Nanobody design against the transcriptional activator RhaR

The starting design was a nanobody (VHH) of 121 residues, modelled against a largely helical surface of RhaR, an HTH-type transcriptional activator from Pseudomonadota.

Target sequence: MSGSEGRFAEVLAGVTASLGQAHSIDALAERAAMSRRNFTRHFRQATGTSFKQWLLNQRLAHAQGLLEKSAASIDVVAQEAGFGTALSLRQHFRAHLQTSPSAYRKLFRQQLGPVGES

Starting nanobody sequence: QVQLVESGGGSVQAGGSLRLSCAASGYTSGIFLMAWFRQAPGKGDERVAVISRNTGGTNYADSVKGRFTISQDNAKNTVYLQMNSLKPEDTALYYCASASVSPSGTMEINWGQGTQVTVSS

Residues are numbered sequentially along each chain, not by an antibody scheme. Every structure and binding outcome here was computed, and nothing was measured.

In CDR1, Phe32 and Leu33 lay against a hydrophobic patch formed by the target's Leu97, Tyr104, Leu107 and Phe108. CDR2 was more polar: Ser52, Asn54 and Thr55 shared hydrogen bonds to the target's Gln64, Glu68 and Tyr104, while Val50 and Asn59 rested on its Phe108. The binder's Asn59 and framework Arg47 also hydrogen-bonded to the target backbone between Leu107 and Arg109. In CDR3, Val101 met the target's Leu97 and Gln98, and Ile109 joined framework Phe37 against the target's Leu112. Each step altered the incumbent, the best design up to that point, and was compared with it.

Step 1. With tyrosine in place of Ala99 in CDR3, predicted affinity rose. Alanine had only grazed the target's Leu112, whereas the ring settled against its Leu107, plausibly covering more hydrophobic surface. The pose shifted as well: the binder's Phe37 left the target's Leu112, and Asn59 moved its hydrogen bond from the backbone of the target's Arg109 to that of Phe108. This design became the incumbent.

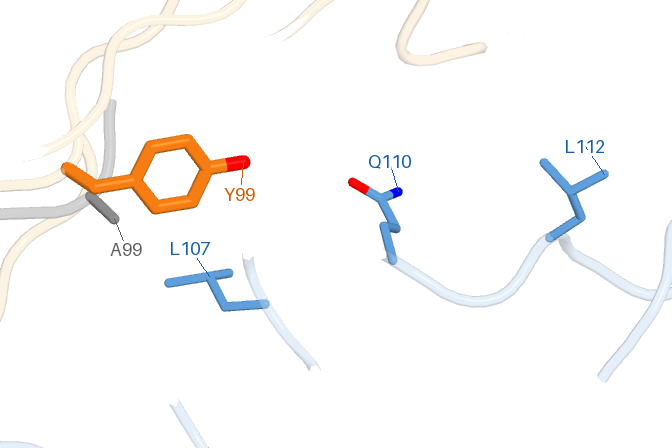
Tyrosine in place of Ala99 near the target's Leu107, Gln110 and Leu112, with the old side chain gray, the new one orange and target residues blue. The close-ups each come from a single predicted structure, whose polar contacts are dashed; the text counts only contacts that most of the models share.

Step 2. Methionine in place of the binder's Tyr99 was predicted to impair binding. It still lay against the target's Leu107, and the binder's Asn59 regained its bond to the backbone of the target's Arg109, so the contacts alone did not explain the loss. A flexible chain may cover that leucine less well than a rigid ring. Tyr99 stayed.

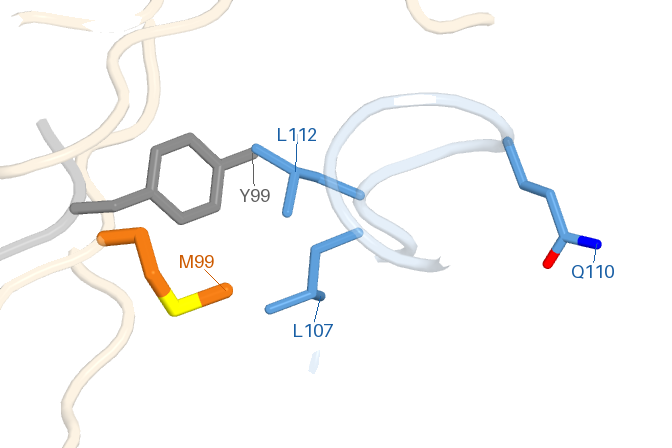
Methionine in place of Tyr99, with the target's Leu107, Gln110 and Leu112.

Step 3. Histidine in place of Thr55 in CDR2 brought a large predicted loss. Threonine had fitted against the target's Gln64 and Glu68 while hydrogen-bonding to the latter. Histidine kept that bond but no longer nestled against Glu68. The binder's Ser52 lost its own bond to that glutamate, and Phe32 and Val101 came away from the target's Leu97. The ring was probably too bulky here, and Thr55 was retained.

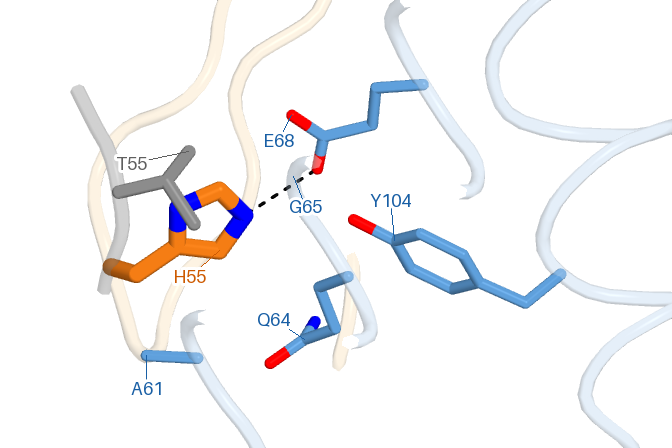
Histidine in place of Thr55, with the target's Ala61, Gln64, Gly65, Glu68 and Tyr104.

Step 4. Tyrosine in place of Gly57 in CDR2 left predicted affinity about the same. Glycine had scarcely reached the target, while tyrosine lay along its Gly65, Glu68 and Lys69 and hydrogen-bonded to the lysine. The binder's Phe37 and Trp111 also picked up contacts around the target's Pro114. However, the binder's Ser52 lost its bond to the target's Tyr104, which may have offset the additions. The change was not adopted at this step.

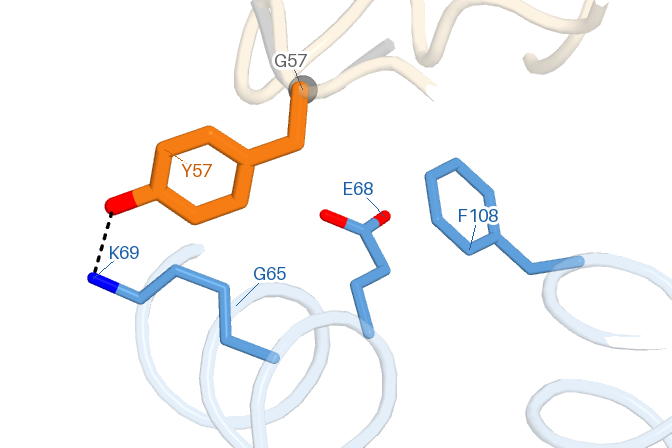
Tyrosine in place of Gly57, with the target's Gly65, Glu68, Lys69 and Phe108.

Step 5. Leucine in place of Phe32 in CDR1 made no appreciable difference to predicted binding. The smaller side chain held on to the target's Leu97 and Tyr104 but not Leu107, and the binder's Val101 slipped off Leu97. Hydrophobic bulk seemed to be enough here without an aromatic ring. The incumbent kept Phe32.

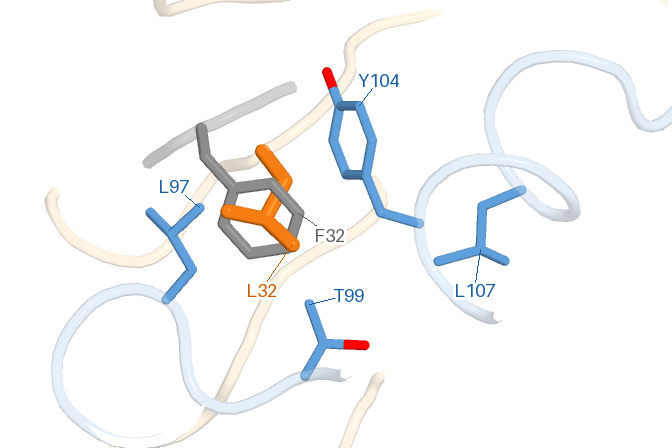
Leucine in place of Phe32, with the target's Leu97, Thr99, Tyr104 and Leu107.

Step 6. Proline in place of Asn54, tyrosine in place of Gly57 and valine in place of Ile109 were together predicted to improve binding. In CDR2, proline gave up asparagine's hydrogen bond to the target's Gln64 and only brushed that residue and Ala61, while Tyr57 again covered the target's Gly65, Glu68 and Lys69. Position 109 in CDR3 had no lasting contact before or after. The binder's Asn59 gained a bond to the backbone of the target's Arg109, and Ser52 lost its bond to the target's Tyr104. Proline may have stiffened the loop, but Tyr57 alone had been neutral and the other two were not separated. All three entered the incumbent.

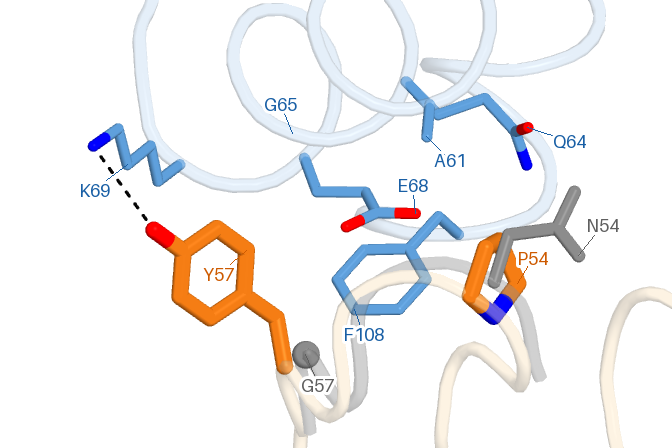
Tyrosine in place of Gly57 and proline in place of Asn54, with the target's Ala61, Gln64, Gly65, Glu68, Lys69 and Phe108.

Step 7. With isoleucine in place of Leu33, tyrosine in place of Val101 and threonine in place of Val109, predicted affinity fell sharply. No reliable binding arrangement emerged. In CDR1, Leu33 had sat against the target's Tyr104, Leu107 and Phe108, and in CDR3, Val101 had met its Leu97 and Gln98. Altered branching at the first site or extra bulk at the second could have spoiled the fit, but the cause was not isolated. All three were dropped.

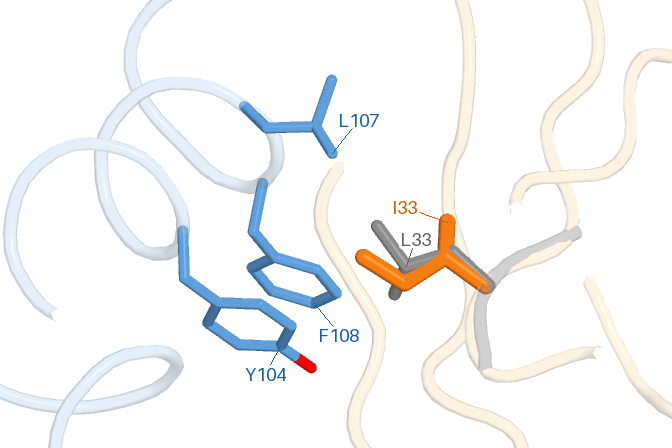
Isoleucine in place of Leu33, with the target's Tyr104, Leu107 and Phe108.

Step 8. Leucine in place of the binder's Tyr99 was predicted to destabilize the complex greatly. The nanobody took a different pose, in which leucine missed the target's Leu107 and merely skimmed its Thr99, Ala103 and Tyr104. As with methionine, hydrophobicity alone was apparently no substitute for tyrosine's shape and reach. The incumbent stood.

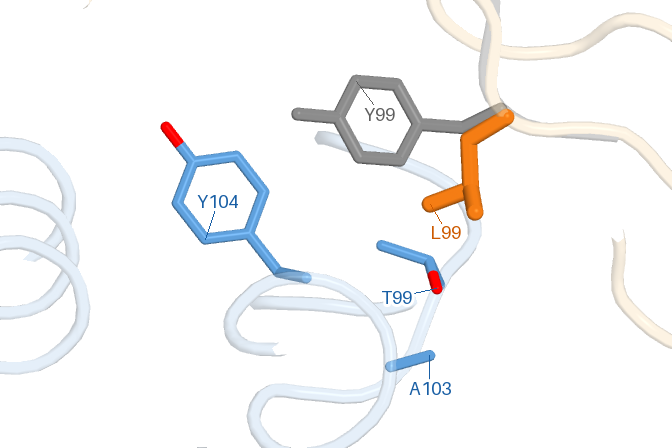
Leucine in place of Tyr99, with the two designs overlaid beside the target's Thr99, Ala103 and Tyr104.

Step 9. Serine in place of Gly30 in CDR1 was neutral for predicted binding. Neither residue made sustained contact with the target, which probably explained the indifference. Gly30 remained.

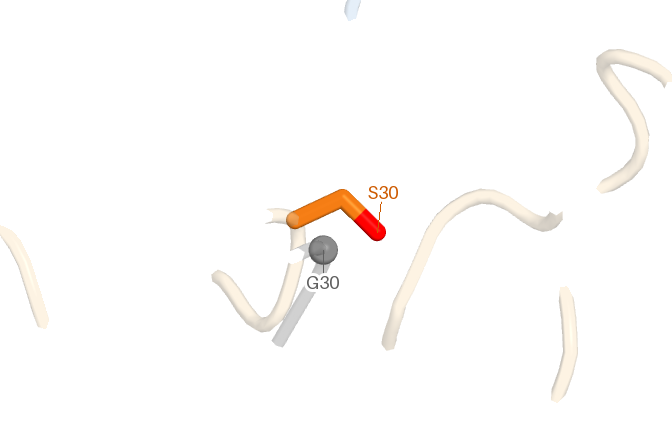
Serine in place of Gly30, with no target residue near enough to be drawn.

Step 10. Histidine in place of Val50, alanine in place of Pro54 and tryptophan in place of Tyr99 were predicted to diminish binding severely. In CDR2, His50 kept valine's contact with the target's Phe108 and added a hydrogen bond to its Glu68. In CDR3, Trp99 reached both Leu107 and Leu112 of the target. Yet the pose shifted, carrying Ala54 toward the target's His96 and Leu97. The binder's Phe32 and Leu33 both lost the target's Tyr104, and Leu33 also lost Leu107. New bonds from the binder's Ser52 and Thr55 to the target's Gln64 apparently could not repay that hydrophobic loss. No single change could be blamed, and none was kept.

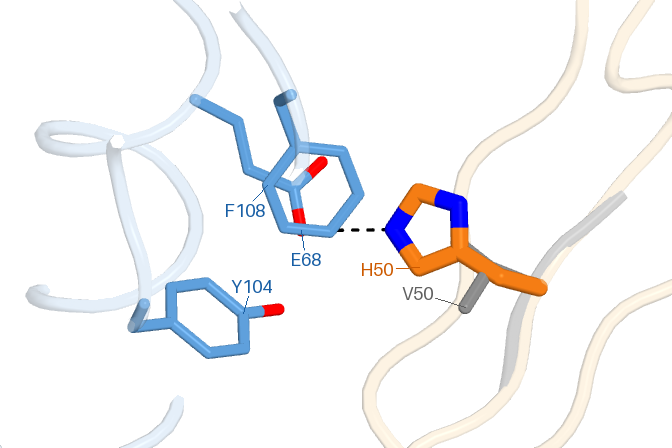
Histidine in place of Val50, with the two designs overlaid beside the target's Glu68, Tyr104 and Phe108.

Step 11. Asparagine in place of Ser52 in CDR2 caused a steep fall in predicted affinity. Serine had hydrogen-bonded to the target's Glu68, and the variant could not be placed with confidence. Asparagine can also donate hydrogen bonds, so its greater size and different geometry were the likelier problem. Ser52 stayed.

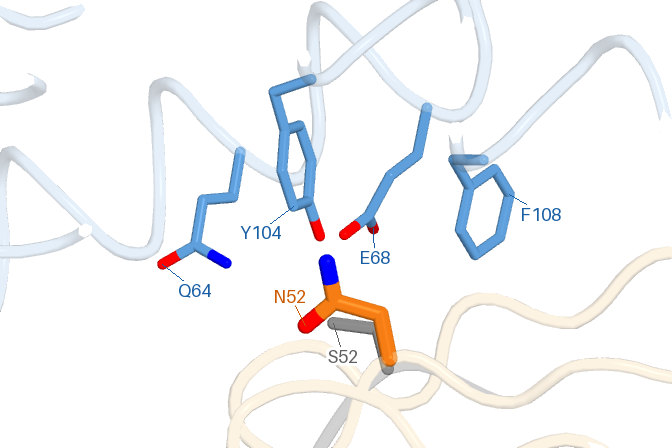
Asparagine in place of Ser52, overlaid on the incumbent's pose beside the target's Gln64, Glu68, Tyr104 and Phe108.

Step 12. Serine in place of Tyr57, threonine in place of Val101 and isoleucine in place of Val109 gave neither a predicted gain nor a loss. Ser57 gave up the target's Gly65 and Lys69, but hydrogen-bonded to its Glu68 and touched Phe108. Thr101, similar in shape to valine, kept the target's Leu97 and Gln98, and position 109 still had no stable contact. The backbone bond from the binder's Gly105 to the target's Gln98 gave way to bonds from Ser102 and Thr106. These exchanges seemed to balance, and the incumbent was unchanged.

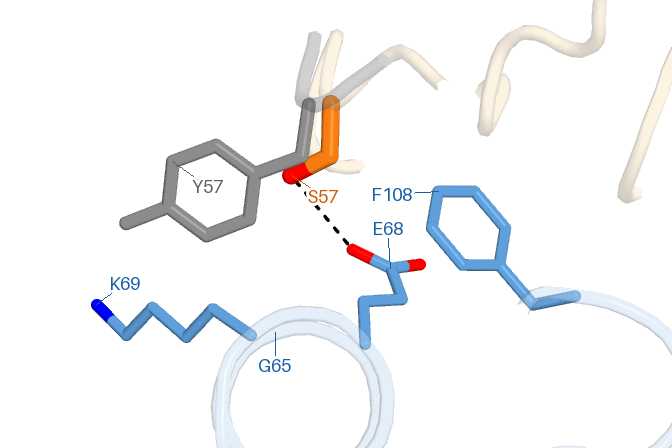
Serine in place of Tyr57, with the target's Gly65, Glu68, Lys69 and Phe108.

Step 13. Predicted affinity held level with proline in place of Thr58 in CDR2. Both residues made only glancing contact with the target's Phe108, so this side chain probably contributed little. Thr58 was retained.

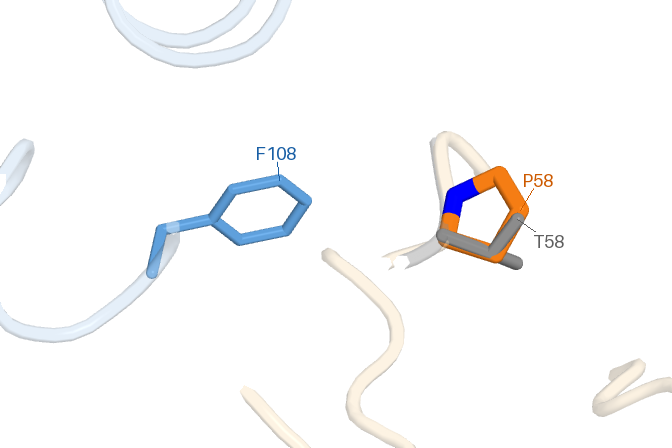
Proline in place of Thr58, with the target's Phe108.

Step 14. Leucine in place of Phe32, glycine in place of Ser52 and serine in place of Thr55 produced a large predicted loss. No dependable pose was found. Since Leu32 had been tolerated in an earlier incumbent, suspicion fell on the CDR2 pair. Glycine removed a hydroxyl that had bonded to the target's Glu68, and serine removed a methyl group from a residue fitted against its Gln64 and Glu68. The set was discarded.

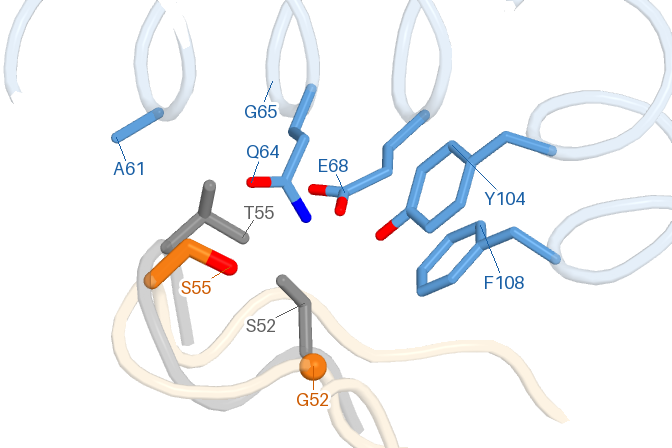
Serine in place of Thr55 and glycine in place of Ser52, overlaid on the incumbent's pose beside the target's Ala61, Gln64, Gly65, Glu68, Tyr104 and Phe108.

Step 15. Proline in place of Val101 in CDR3 was predicted to boost binding. It let go of the target's Leu97 but stayed against Gln98. The backbones of the binder's Ser102, Thr106 and Met107 now hydrogen-bonded to that glutamine, replacing the bond from Gly105. The first two bonds had appeared in step 12 without benefit, so the gain may have come from a stiffer loop or from the Met107 bond, which joined backbone to backbone. This design became the incumbent.

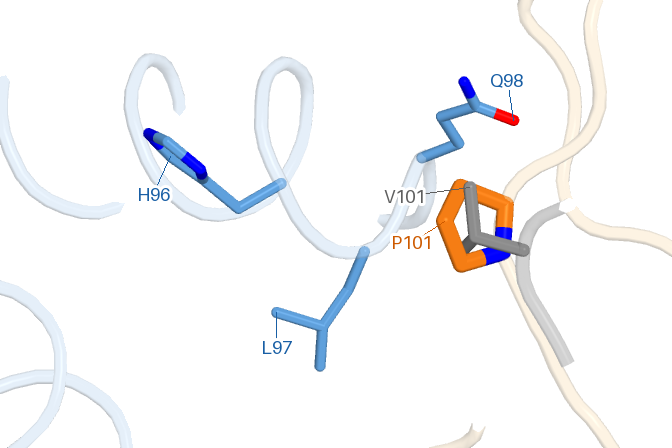
Proline in place of Val101, with the target's His96, Leu97 and Gln98.

Step 16. Glutamate in place of Pro54, glycine in place of Ser102 and serine in place of Gly105 were predicted to impair binding heavily. In CDR2, Pro54 had by now settled against the target's Ala61, which glutamate hardly reached. In CDR3, Gly102 kept the backbone bond to the target's Gln98, and Ser105 only grazed its Arg94 and Gln98. The binder's Met107 lost its packing against that glutamine, although Phe37 and Asp45 gained the target's Val115 and Pro101 gained its Leu97. These modest differences did not account for so large a loss, though altered loop flexibility might have contributed. The changes were not kept.

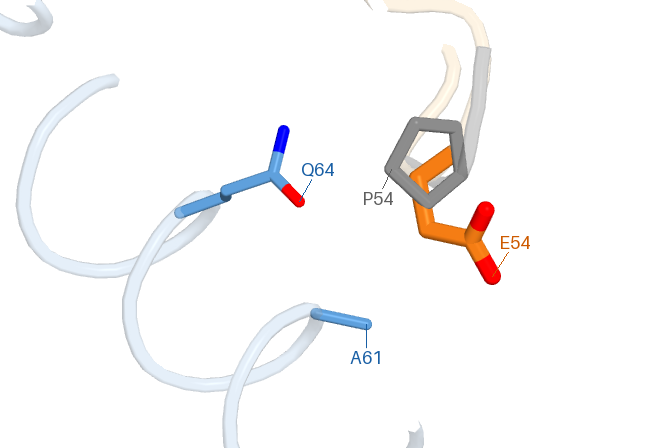
Glutamate in place of Pro54, with the target's Ala61 and Gln64.

The best design overall came from step 15 and carried Pro54, Tyr57, Tyr99, Pro101 and Val109. Its predicted binding was far better than the starting design's, and its interface was modelled with confidence.

Final nanobody sequence: QVQLVESGGGSVQAGGSLRLSCAASGYTSGIFLMAWFRQAPGKGDERVAVISRPTGYTNYADSVKGRFTISQDNAKNTVYLQMNSLKPEDTALYYCASYSPSPSGTMEVNWGQGTQVTVSS

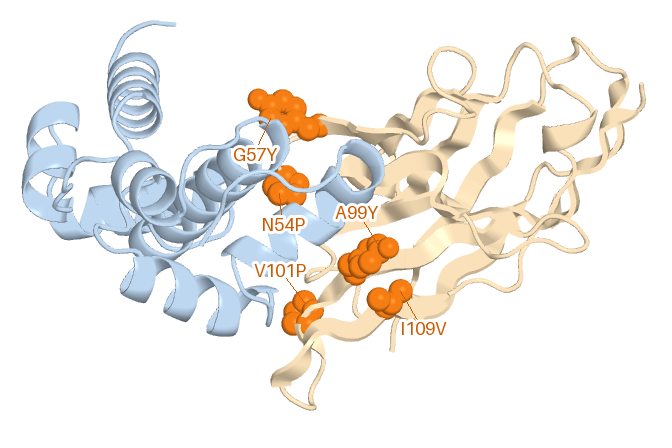
The whole final complex, with the target pale blue, the binder pale orange and side chains that differ from the start as orange spheres.

On this target, the predictions favored hydrophobic cover for Leu97, Tyr104, Leu107 and Phe108. The binder supplied it through phenylalanine or leucine at 32, Leu33, Val50 and Tyr99, with Arg47 and Asn59 bonding to the adjacent target backbone. At the target's Glu68, they favored small hydroxyl-bearing partners, the binder's Ser52 and Thr55. At the target's Gln98, they favored Pro101 and a CDR3 that offered backbone hydrogen bonds. The binder's Pro54 belonged to a favorable combination but was never tested alone, and positions 30, 57, 58 and 109 appeared more permissive.

The predictions argued against larger side chains at binder positions 52 and 55, against trimming both together, and against methionine or leucine at 99. They also gave no reason to trade the hydrophobic patch for extra hydrogen bonds, or to pursue contacts around the target's Gly113 to Val115, which never accompanied a predicted gain.